**Scientist:** The target is a MORN repeat protein from a Rhodospirillaceae bacterium: MRNKIFAAFIMLVALSNTVYSESLSGKQVVMRDGITYSKLTNEPYDGAVINFFPNGQLDYKGSFKNGRKEGIWVGYYLDGQLRFKGRYKNGKRHGRWETKTKFGQKKRWQSGLFKNDIRVSD

The starting nanobody, numbered sequentially along its chain, is: QLQLVESGGGLVQAGGSMRLSCAASGSISGYIMGWHRQAPGKQRELVAAILDDFSTYDDSVKGRFTISRDNTKNTVYLQMNSLKVEDTAVYYCARTTVGPPIQTYWGQGTQVTVSS

This is the structural model for those sequences.
């Protein structure tokens, strides 16, 4: 499907849209027994999630794959300071994680190098 | 200083459609662009926001409103369909930085009035 046809298709299918060019908000998903579901489809969610504070600043964004967190997740405090940044793989932290208090101080036990949710180093 | 100028507001009958535009005097690429609204006697609320290829909507407008942008024209849009009386408000465009330092610019607003 060409880009123009895809864009027109999204506009024409907006009323019954099953192909999303937009993210779900945190209020539009729900976790049950460790799996995150779309409240729209009641299926394990496969897609992006993005949430903004009421003042329009970014709260957090990330993605899910088959209802589990996947890829890079990032979140901020209301004043724009970093709250967390890191990668998930199959719902578990994997790789470098940076987690901070609202005063900018590193949260030691939630920061560092993770493998399969296990903190393996600073 | 960055200027944001909203346009496209006015009077519309319930069930109708309207498109708002927000022209920025500088780049919008890489910023959070948002539409907010303030109804009489209520606090300003976020209606829709877009960052890169990701957008989100308040539940009250989901499926009816669409935010979009044209980075080459430094313009963000709000297409409003199936308008309801409760959508009556002053609509404000905003451009906000991602992360510190936080810097938010606001437009002057455009009135949208939906009559029954």
């Amino acid at each position: 499907m060409r880009n123009k046809i895809f864009a027109a298709f999204i506009m024409l299918v907006a009323l019954s849209n099953t192909v999303y060019s937009e993210s779900l908000s945190g209020k539009q998903v729900v976790m049950r027994d460790g799996i995150t579901y779309s409240k729209l489809t009641n299926e394990p969610y496969d897609g992006a999630v993005i949430n903004f504070f009421p003042n329009g600043q970014l709260d957090y964004k990330g993605s899910f794959k088959n209802g589990r967190k996947e890829g890079i997740w990032v979140g901020y405090y209301l004043d724009g300071q970093l709250r967390f940044k890191g990668r998930y793989k199959n719902g578990k932290r994997h790789g470098r994680w940076e987690t901070k208090t609202k005063f900018g101080q590193k949260k030691r036990w939630q920061s560092g190098l993770f493998k399969n949710d296990i903190r393996v180093s600073d | 200083q960055l200027q944001l100028v909203e346009s496209g507001g006015g009077l519309v009958q319930a069930g109708g459609s309207m498109r708002l535009s927000c022209a920025a005097s500088g780049s919008i690429s890489g910023y959070i662009m948002g539409w907010h609204r303030q109804a009489p006697g209520k606090q300003r609320e976020l209606v829709a926001a877009i960052l890169d290829d990701f957008s989100t909507y308040d539940d009250s407008v989901k499926g009816r409103f669409t935010i979009s942008r044209d980075n080459t024209k430094n313009t963000v849009y709000l297409q409003m369909n199936s308008l309801k009386v409760e959508d009556t408000a002053v609509y404000y465009c905003a451009r906000t930085t991602v992360g510190p330092p936080i810097q938010t610019y606001w437009g002057q607003g455009t009135q949208v009035t939906v009559s029954s």

**Colleague:** All structures and mutation effects here come from computation, not from experiment.

**Scientist:** What does Pro100Phe do in the binder's CDR3?

**Colleague:** It is predicted to boost binding, and this candidate becomes the template for further mutations. Both residues lie against target Gly80 and Gln81, but phenylalanine adds a backbone-to-backbone hydrogen bond with Gly80. Proline has no amide hydrogen and restricts the backbone, so removing it may be what helps. Elsewhere, binder Leu51 reaches target Ile50 and binder Thr104 hydrogen-bonds to target Gln57, while binder Asp52 loses its salt bridge to target Lys61.

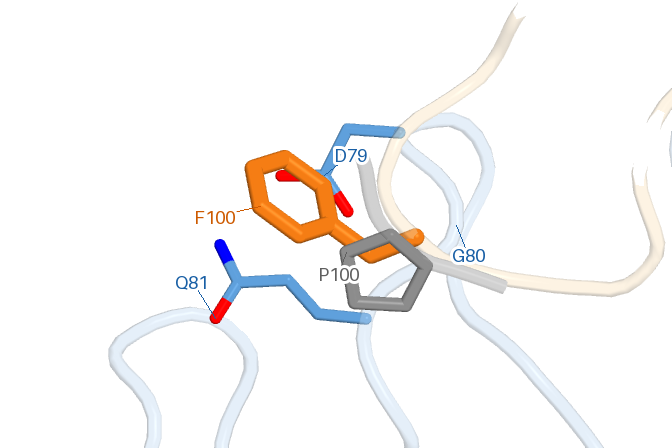
Pro100Phe beside target Asp79, Gly80 and Gln81, with the old side chain gray, the new one orange and target residues blue. Throughout, dashed lines are the polar contacts of just the one model drawn; the description keeps to bonds found in a majority of the models.

**Scientist:** And Phe100Tyr at the same position?

**Colleague:** That is predicted to be neutral, so phenylalanine stays. Tyrosine keeps the backbone bond to target Gly80 and the contact with Gln81, and its hydroxyl finds no new partner. The hydrogen bond from binder Thr104 disappears without evident cost.

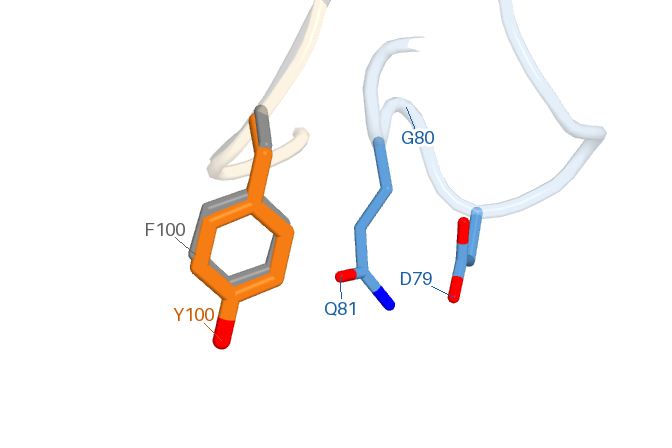
Phe100Tyr with target Asp79, Gly80 and Gln81.

**Scientist:** What about Ile102Leu, further along CDR3?

**Colleague:** Affinity is expected to stay about the same, and the template keeps isoleucine. Leucine, its isomer, still rests against target Gln57 and Asp79 but no longer reaches Gly80. Some framework contacts also lapse, including that of binder Leu46 with target Phe52.

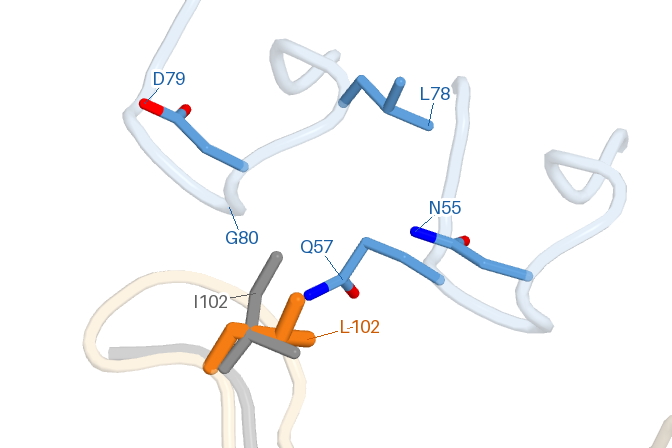
Ile102Leu among target Gln57, Asp79 and Gly80.

**Scientist:** How does Ser55Tyr in CDR2 fare?

**Colleague:** The prediction is neutral, so it is not carried forward. Serine hydrogen-bonds to target Ser23 through its backbone, and tyrosine does likewise while also leaning on target Ser21 and Glu22. Covering more of that polar stretch seems to bring little.

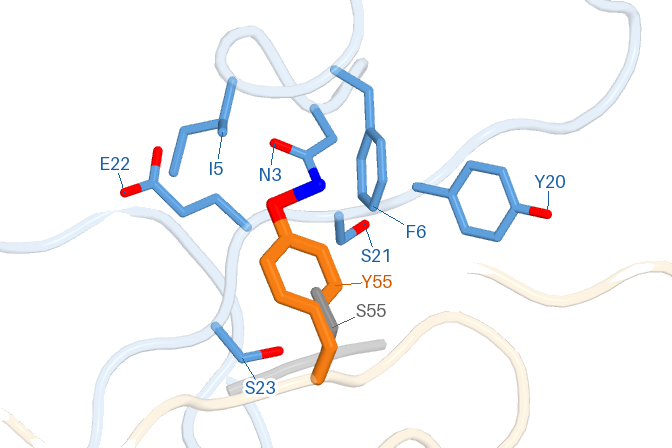
Ser55Tyr near target Ser21, Glu22 and Ser23.

**Scientist:** And Asp53Leu in the same loop?

**Colleague:** Predicted binding hardly changes, and the template stands. Aspartate only grazes target Ser21, whereas leucine makes a backbone hydrogen bond to it and contacts target Tyr20. Binder Lys62 loses a salt bridge to target Glu22, which may offset those gains.

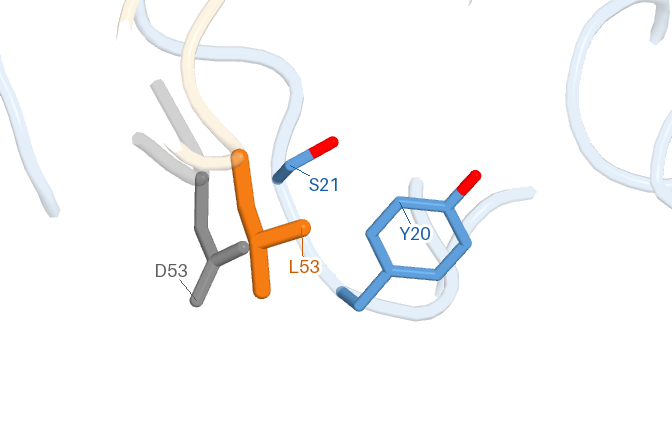
Asp53Leu beside target Tyr20 and Ser21.

**Scientist:** Back in CDR3, what happens with Phe100Thr?

**Colleague:** It is predicted to be neutral, so Phe100 remains. Threonine retains the contacts with target Gly80 and Gln81, including the backbone bond. Since a small polar residue does as well as either aromatic, the advantage over proline probably comes from the backbone and not from a ring.

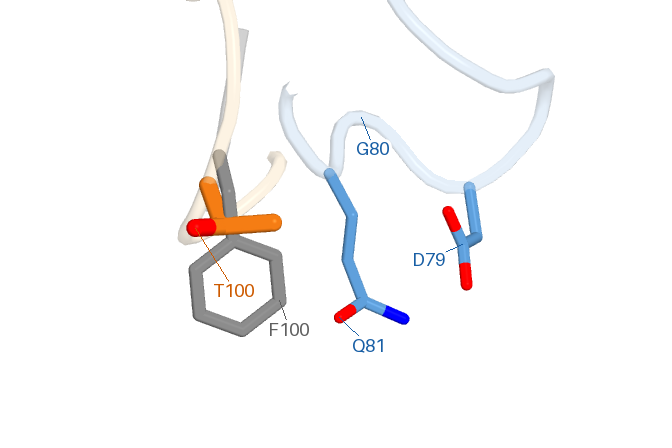
Phe100Thr with target Asp79, Gly80 and Gln81.

**Scientist:** What does Phe54Leu do in CDR2?

**Colleague:** It is expected to enhance affinity greatly, and this candidate is the new template. Phenylalanine touches target Ser23 and Ala48; leucine keeps both and adds Ile50. Its smaller, branched side chain plausibly fits the aliphatic strand residues Ala48 and Ile50 better than a flat ring does. Nearby, binder Leu51 gains contact with target Phe52 as binder Leu46 moves from there to target Gly56, and framework contacts with target Gln28 are lost.

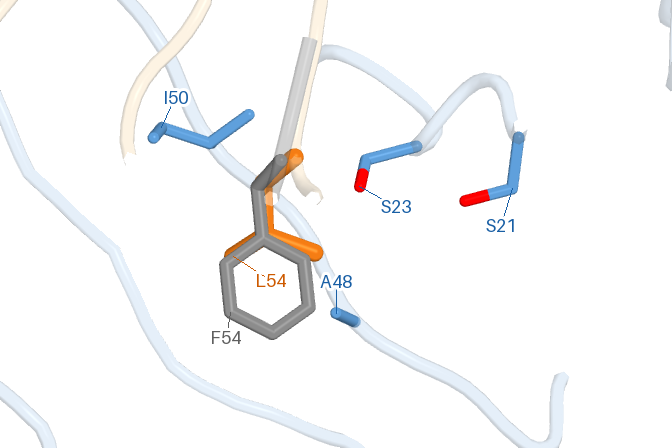
Phe54Leu against target Ser23, Ala48 and Ile50.

**Scientist:** How about Ser55Met in CDR2 together with Ile102Thr in CDR3?

**Colleague:** The pair is predicted to be neutral, and neither is kept. Binder Ser55 only skims the target in this template, while methionine contacts target Ser21 and makes a backbone bond to Ser23. Threonine adds hydrogen bonds to target Gln57 and the backbone of Leu78, Asp79 and Gly80. However, the binder settles differently, and its Leu54 leaves target Ser23. New hydrogen bonds replace bonds to water, so their net value may be small.

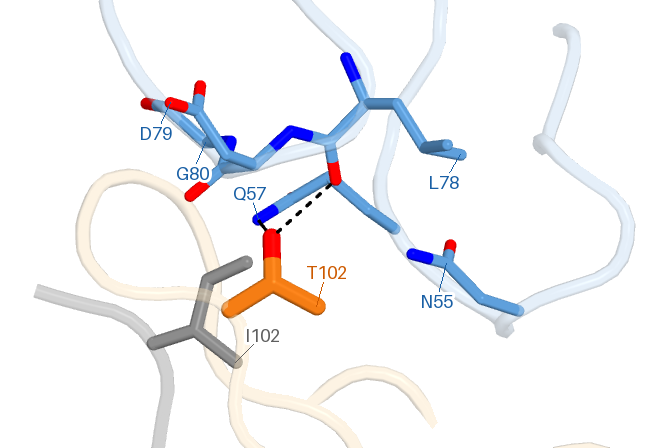
Ile102Thr among target Gln57, Leu78, Asp79 and Gly80.

**Scientist:** What of Ile50Val in the binder's CDR2?

**Colleague:** No real change in affinity is expected, so isoleucine stays. Either side chain only brushes target Phe52, which suggests that trimming a methyl group here removes little from the interface.

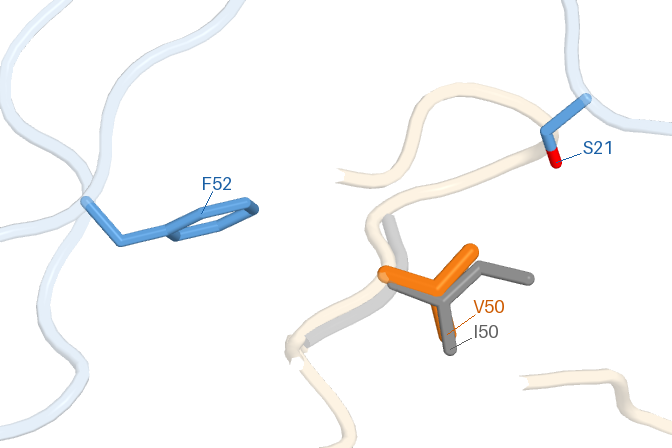
Binder Ile50Val with target Ser21 and Phe52.

**Scientist:** And Ser55Tyr on the template that carries Leu54?

**Colleague:** Again it is predicted to be neutral and is left out. Tyrosine replaces serine's glancing contacts with packing against target Glu22 and a backbone bond to Ser23. Meanwhile, binder Asp53 loses its backbone bond to target Ser21 and binder Thr56 leaves target Ile50, so the changes may cancel.

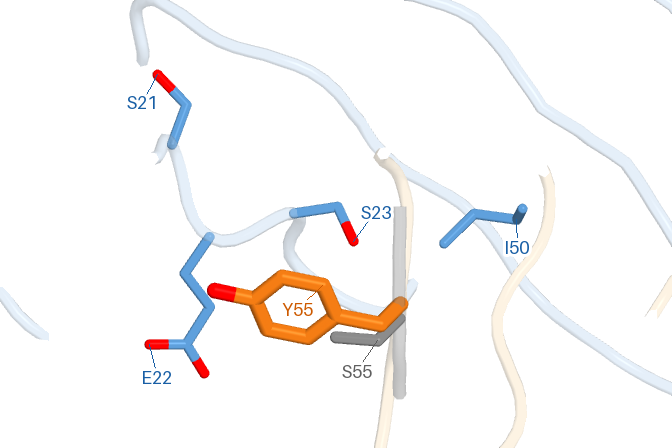
Ser55Tyr near target Ser21, Glu22, Ser23 and Ile50.

**Scientist:** What comes of Thr56Ala in CDR2 with Ile102His in CDR3?

**Colleague:** Together they are predicted to be beneficial, and both enter the template. Alanine trades threonine's contacts with target Ser25 and Ile50 for one with Phe52. Histidine keeps isoleucine's contacts with target Gln57 and Asp79, exchanges Gly80 for Asn55, and hydrogen-bonds to Gln57, as might suit a polar ring among polar loops. The backbones of binder Thr97 and Gly99 now bond to Gln57 too. Neither mutation appears alone, so the credit cannot be divided.

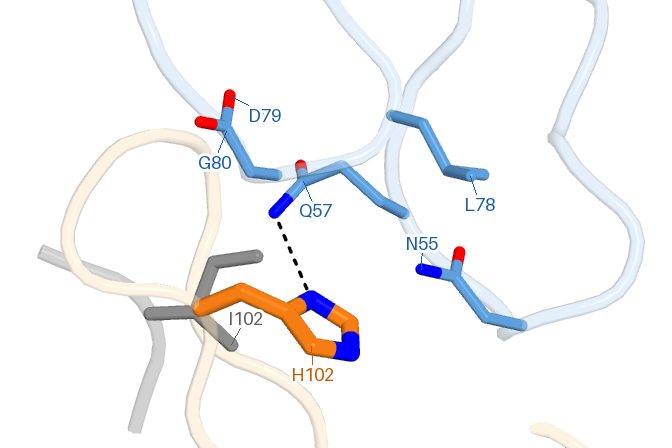
Ile102His among target Asn55, Gln57, Asp79 and Gly80.

**Scientist:** What does Gly99His do in CDR3?

**Colleague:** It is predicted to diminish binding, so glycine stays. Histidine gains a hydrogen bond to target Tyr76 but gives up glycine's backbone bond to target Gln57, and binder His102 loses touch with target Asn55. The new bond apparently does not make up the difference.

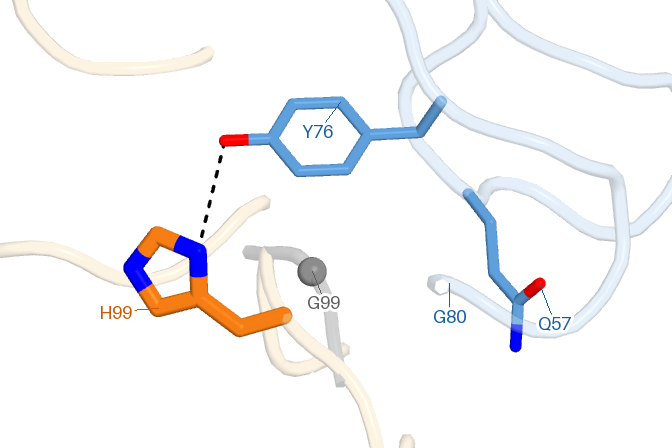
Gly99His with target Gln57, Tyr76 and Gly80.

**Scientist:** And Gly99Pro?

**Colleague:** That is expected to reduce affinity sharply, and it is dropped. Proline makes only faint contact with target Gly80, and the same links to target Gln57 and Asn55 vanish despite added packing elsewhere. Its rigid ring and missing amide hydrogen may both work against this loop's arrangement.

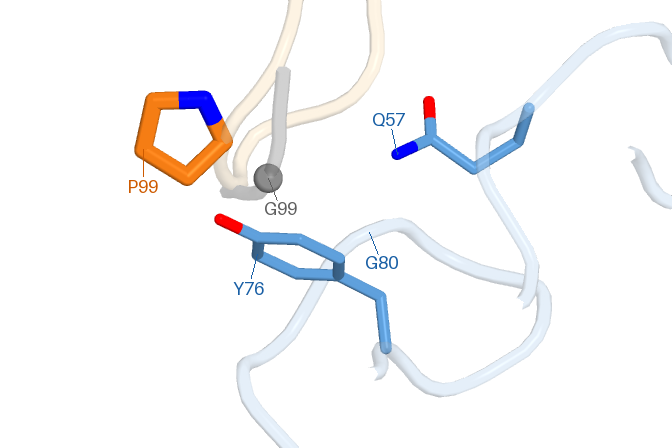
Gly99Pro beside target Gln57, Tyr76 and Gly80.

**Scientist:** How does Asp52Ser in CDR2 compare?

**Colleague:** It comes out neutral in the predictions, leaving the template unchanged. Aspartate is only marginally in contact with target Lys61 here, and serine has no stable partner, so the negative charge seems dispensable.

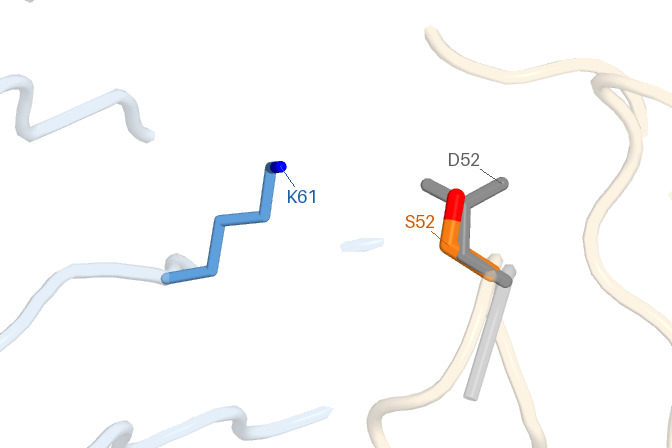
Asp52Ser near target Lys61.

**Scientist:** What about Thr97Tyr in CDR3?

**Colleague:** Expected affinity is much the same, and threonine is retained. Both residues bond to target Gln57 through the backbone, which probably explains the tolerance. Binder Phe100 and His102 gain contacts with target Asp79, without a clear payoff.

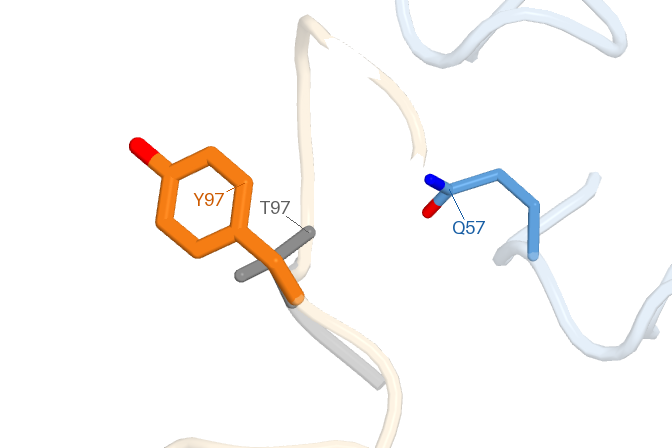
Thr97Tyr beside target Gln57.

**Scientist:** And Leu54Lys in CDR2?

**Colleague:** It is predicted to be strongly deleterious, so leucine stays. Leucine sits against target Ser23, Ala48 and Ile50, but the lysine candidate cannot be placed reliably on the target, so its contacts are unknown. A likely reason is the cost of burying a charge against a largely nonpolar patch.

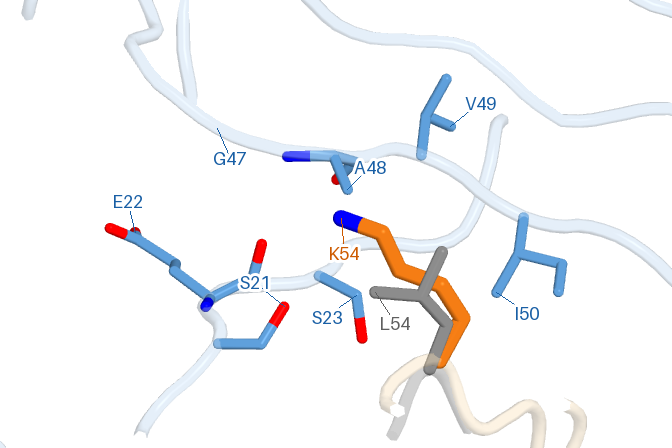
Leu54Lys laid onto the template's pose, near target Ser23, Ala48 and Ile50.

**Scientist:** What happens with Gly99Met in CDR3?

**Colleague:** This mutation is predicted to diminish binding greatly and is not kept. Methionine scarcely meets target Tyr76 and Gly80, and the binder changes position. The backbone bonds from binder positions 97 and 99 to target Gln57 are lost, as is binder His102's contact with target Asn55.

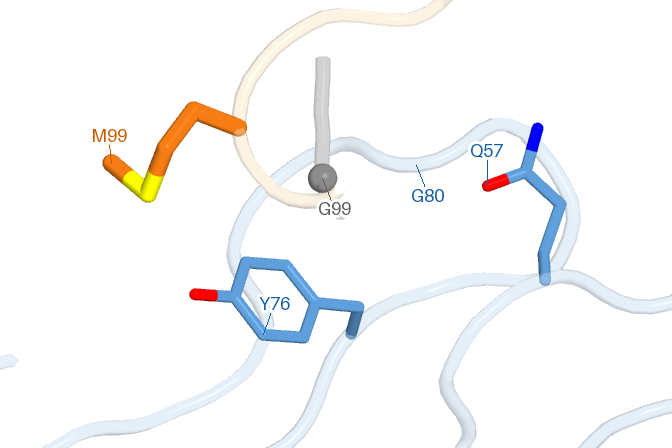
Gly99Met with target Gln57, Tyr76 and Gly80.

**Scientist:** And Gly99Leu combined with His102Glu?

**Colleague:** The combination is expected to reduce affinity severely, and the template holds. No dependable bound arrangement emerges. Leucine may disrupt the backbone bond that glycine makes to target Gln57, and glutamate may be repelled by target Asp79, which histidine contacts, but this candidate cannot separate the effects.

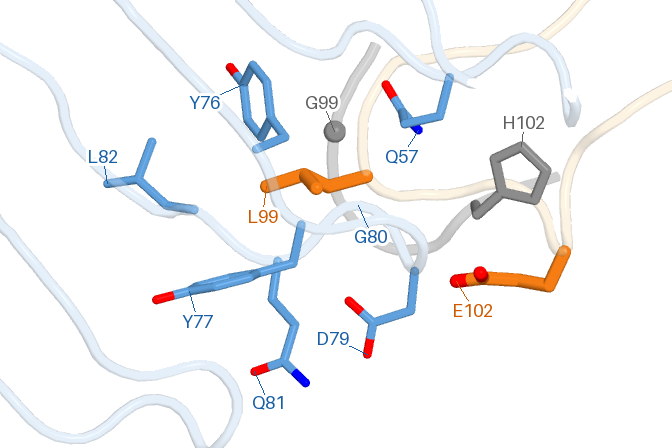
Gly99Leu and His102Glu laid onto the template's pose, near target Gln57, Tyr76 and Asp79.

**Scientist:** How does Gly99Gln fare?

**Colleague:** It is predicted to be deleterious, so glycine remains. Glutamine lies against target Tyr76, but binder positions 97 and 99 lose their backbone bonds to target Gln57, and binder His102 swaps target Asn55 for Gly80. Polar and nonpolar replacements all fare worse, suggesting that the loop needs glycine's small size or backbone freedom.

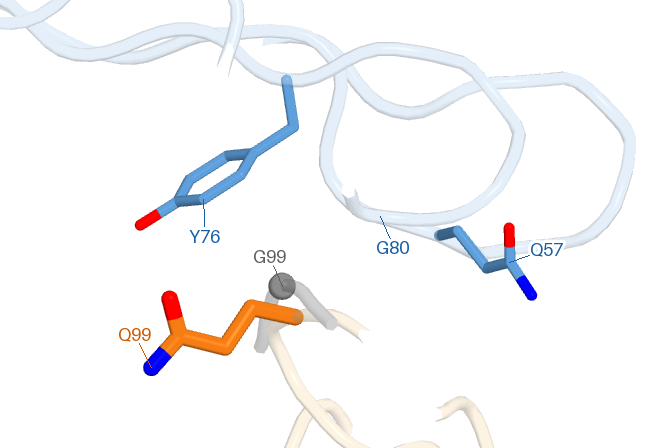
Gly99Gln beside target Gln57, Tyr76 and Gly80.

**Scientist:** Which candidate is best overall?

**Colleague:** The template carrying Phe54Leu, Thr56Ala, Pro100Phe and Ile102His is predicted to bind far better than the start, with a confidently modelled interface. Its sequence is: QLQLVESGGGLVQAGGSMRLSCAASGSISGYIMGWHRQAPGKQRELVAAILDDLSAYDDSVKGRFTISRDNTKNTVYLQMNSLKVEDTAVYYCARTTVGFPHQTYWGQGTQVTVSS

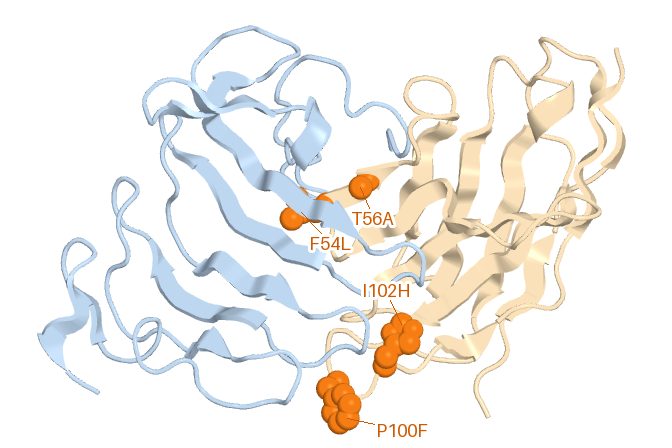
The whole final complex, with the target pale blue, the binder pale orange and side chains that differ from the start as orange spheres.

**Scientist:** So what does this target want from a binder?

**Colleague:** The predictions favor nonpolar side chains over target Ala48, Ile50, Phe52 and Leu58, supplied by binder Ile32, Ala49, Leu51, Leu54 and Ala56. Position 54 is especially selective, with leucine far ahead of phenylalanine or lysine.

They also favor a CDR3 whose backbone hydrogen-bonds to target Gln57 and Gly80, with binder Val98 against target Tyr76. That calls for glycine at binder position 99, while phenylalanine, tyrosine and threonine all serve at 100. Histidine at 102, facing target Asn55, Gln57 and Asp79, is favored in combination with Ala56.

They argue against lysine at 54, proline at 100 and replacing Gly99. The mutations tried at binder positions 50, 52, 53, 55 and 97 leave predicted binding about the same, even when they add contacts.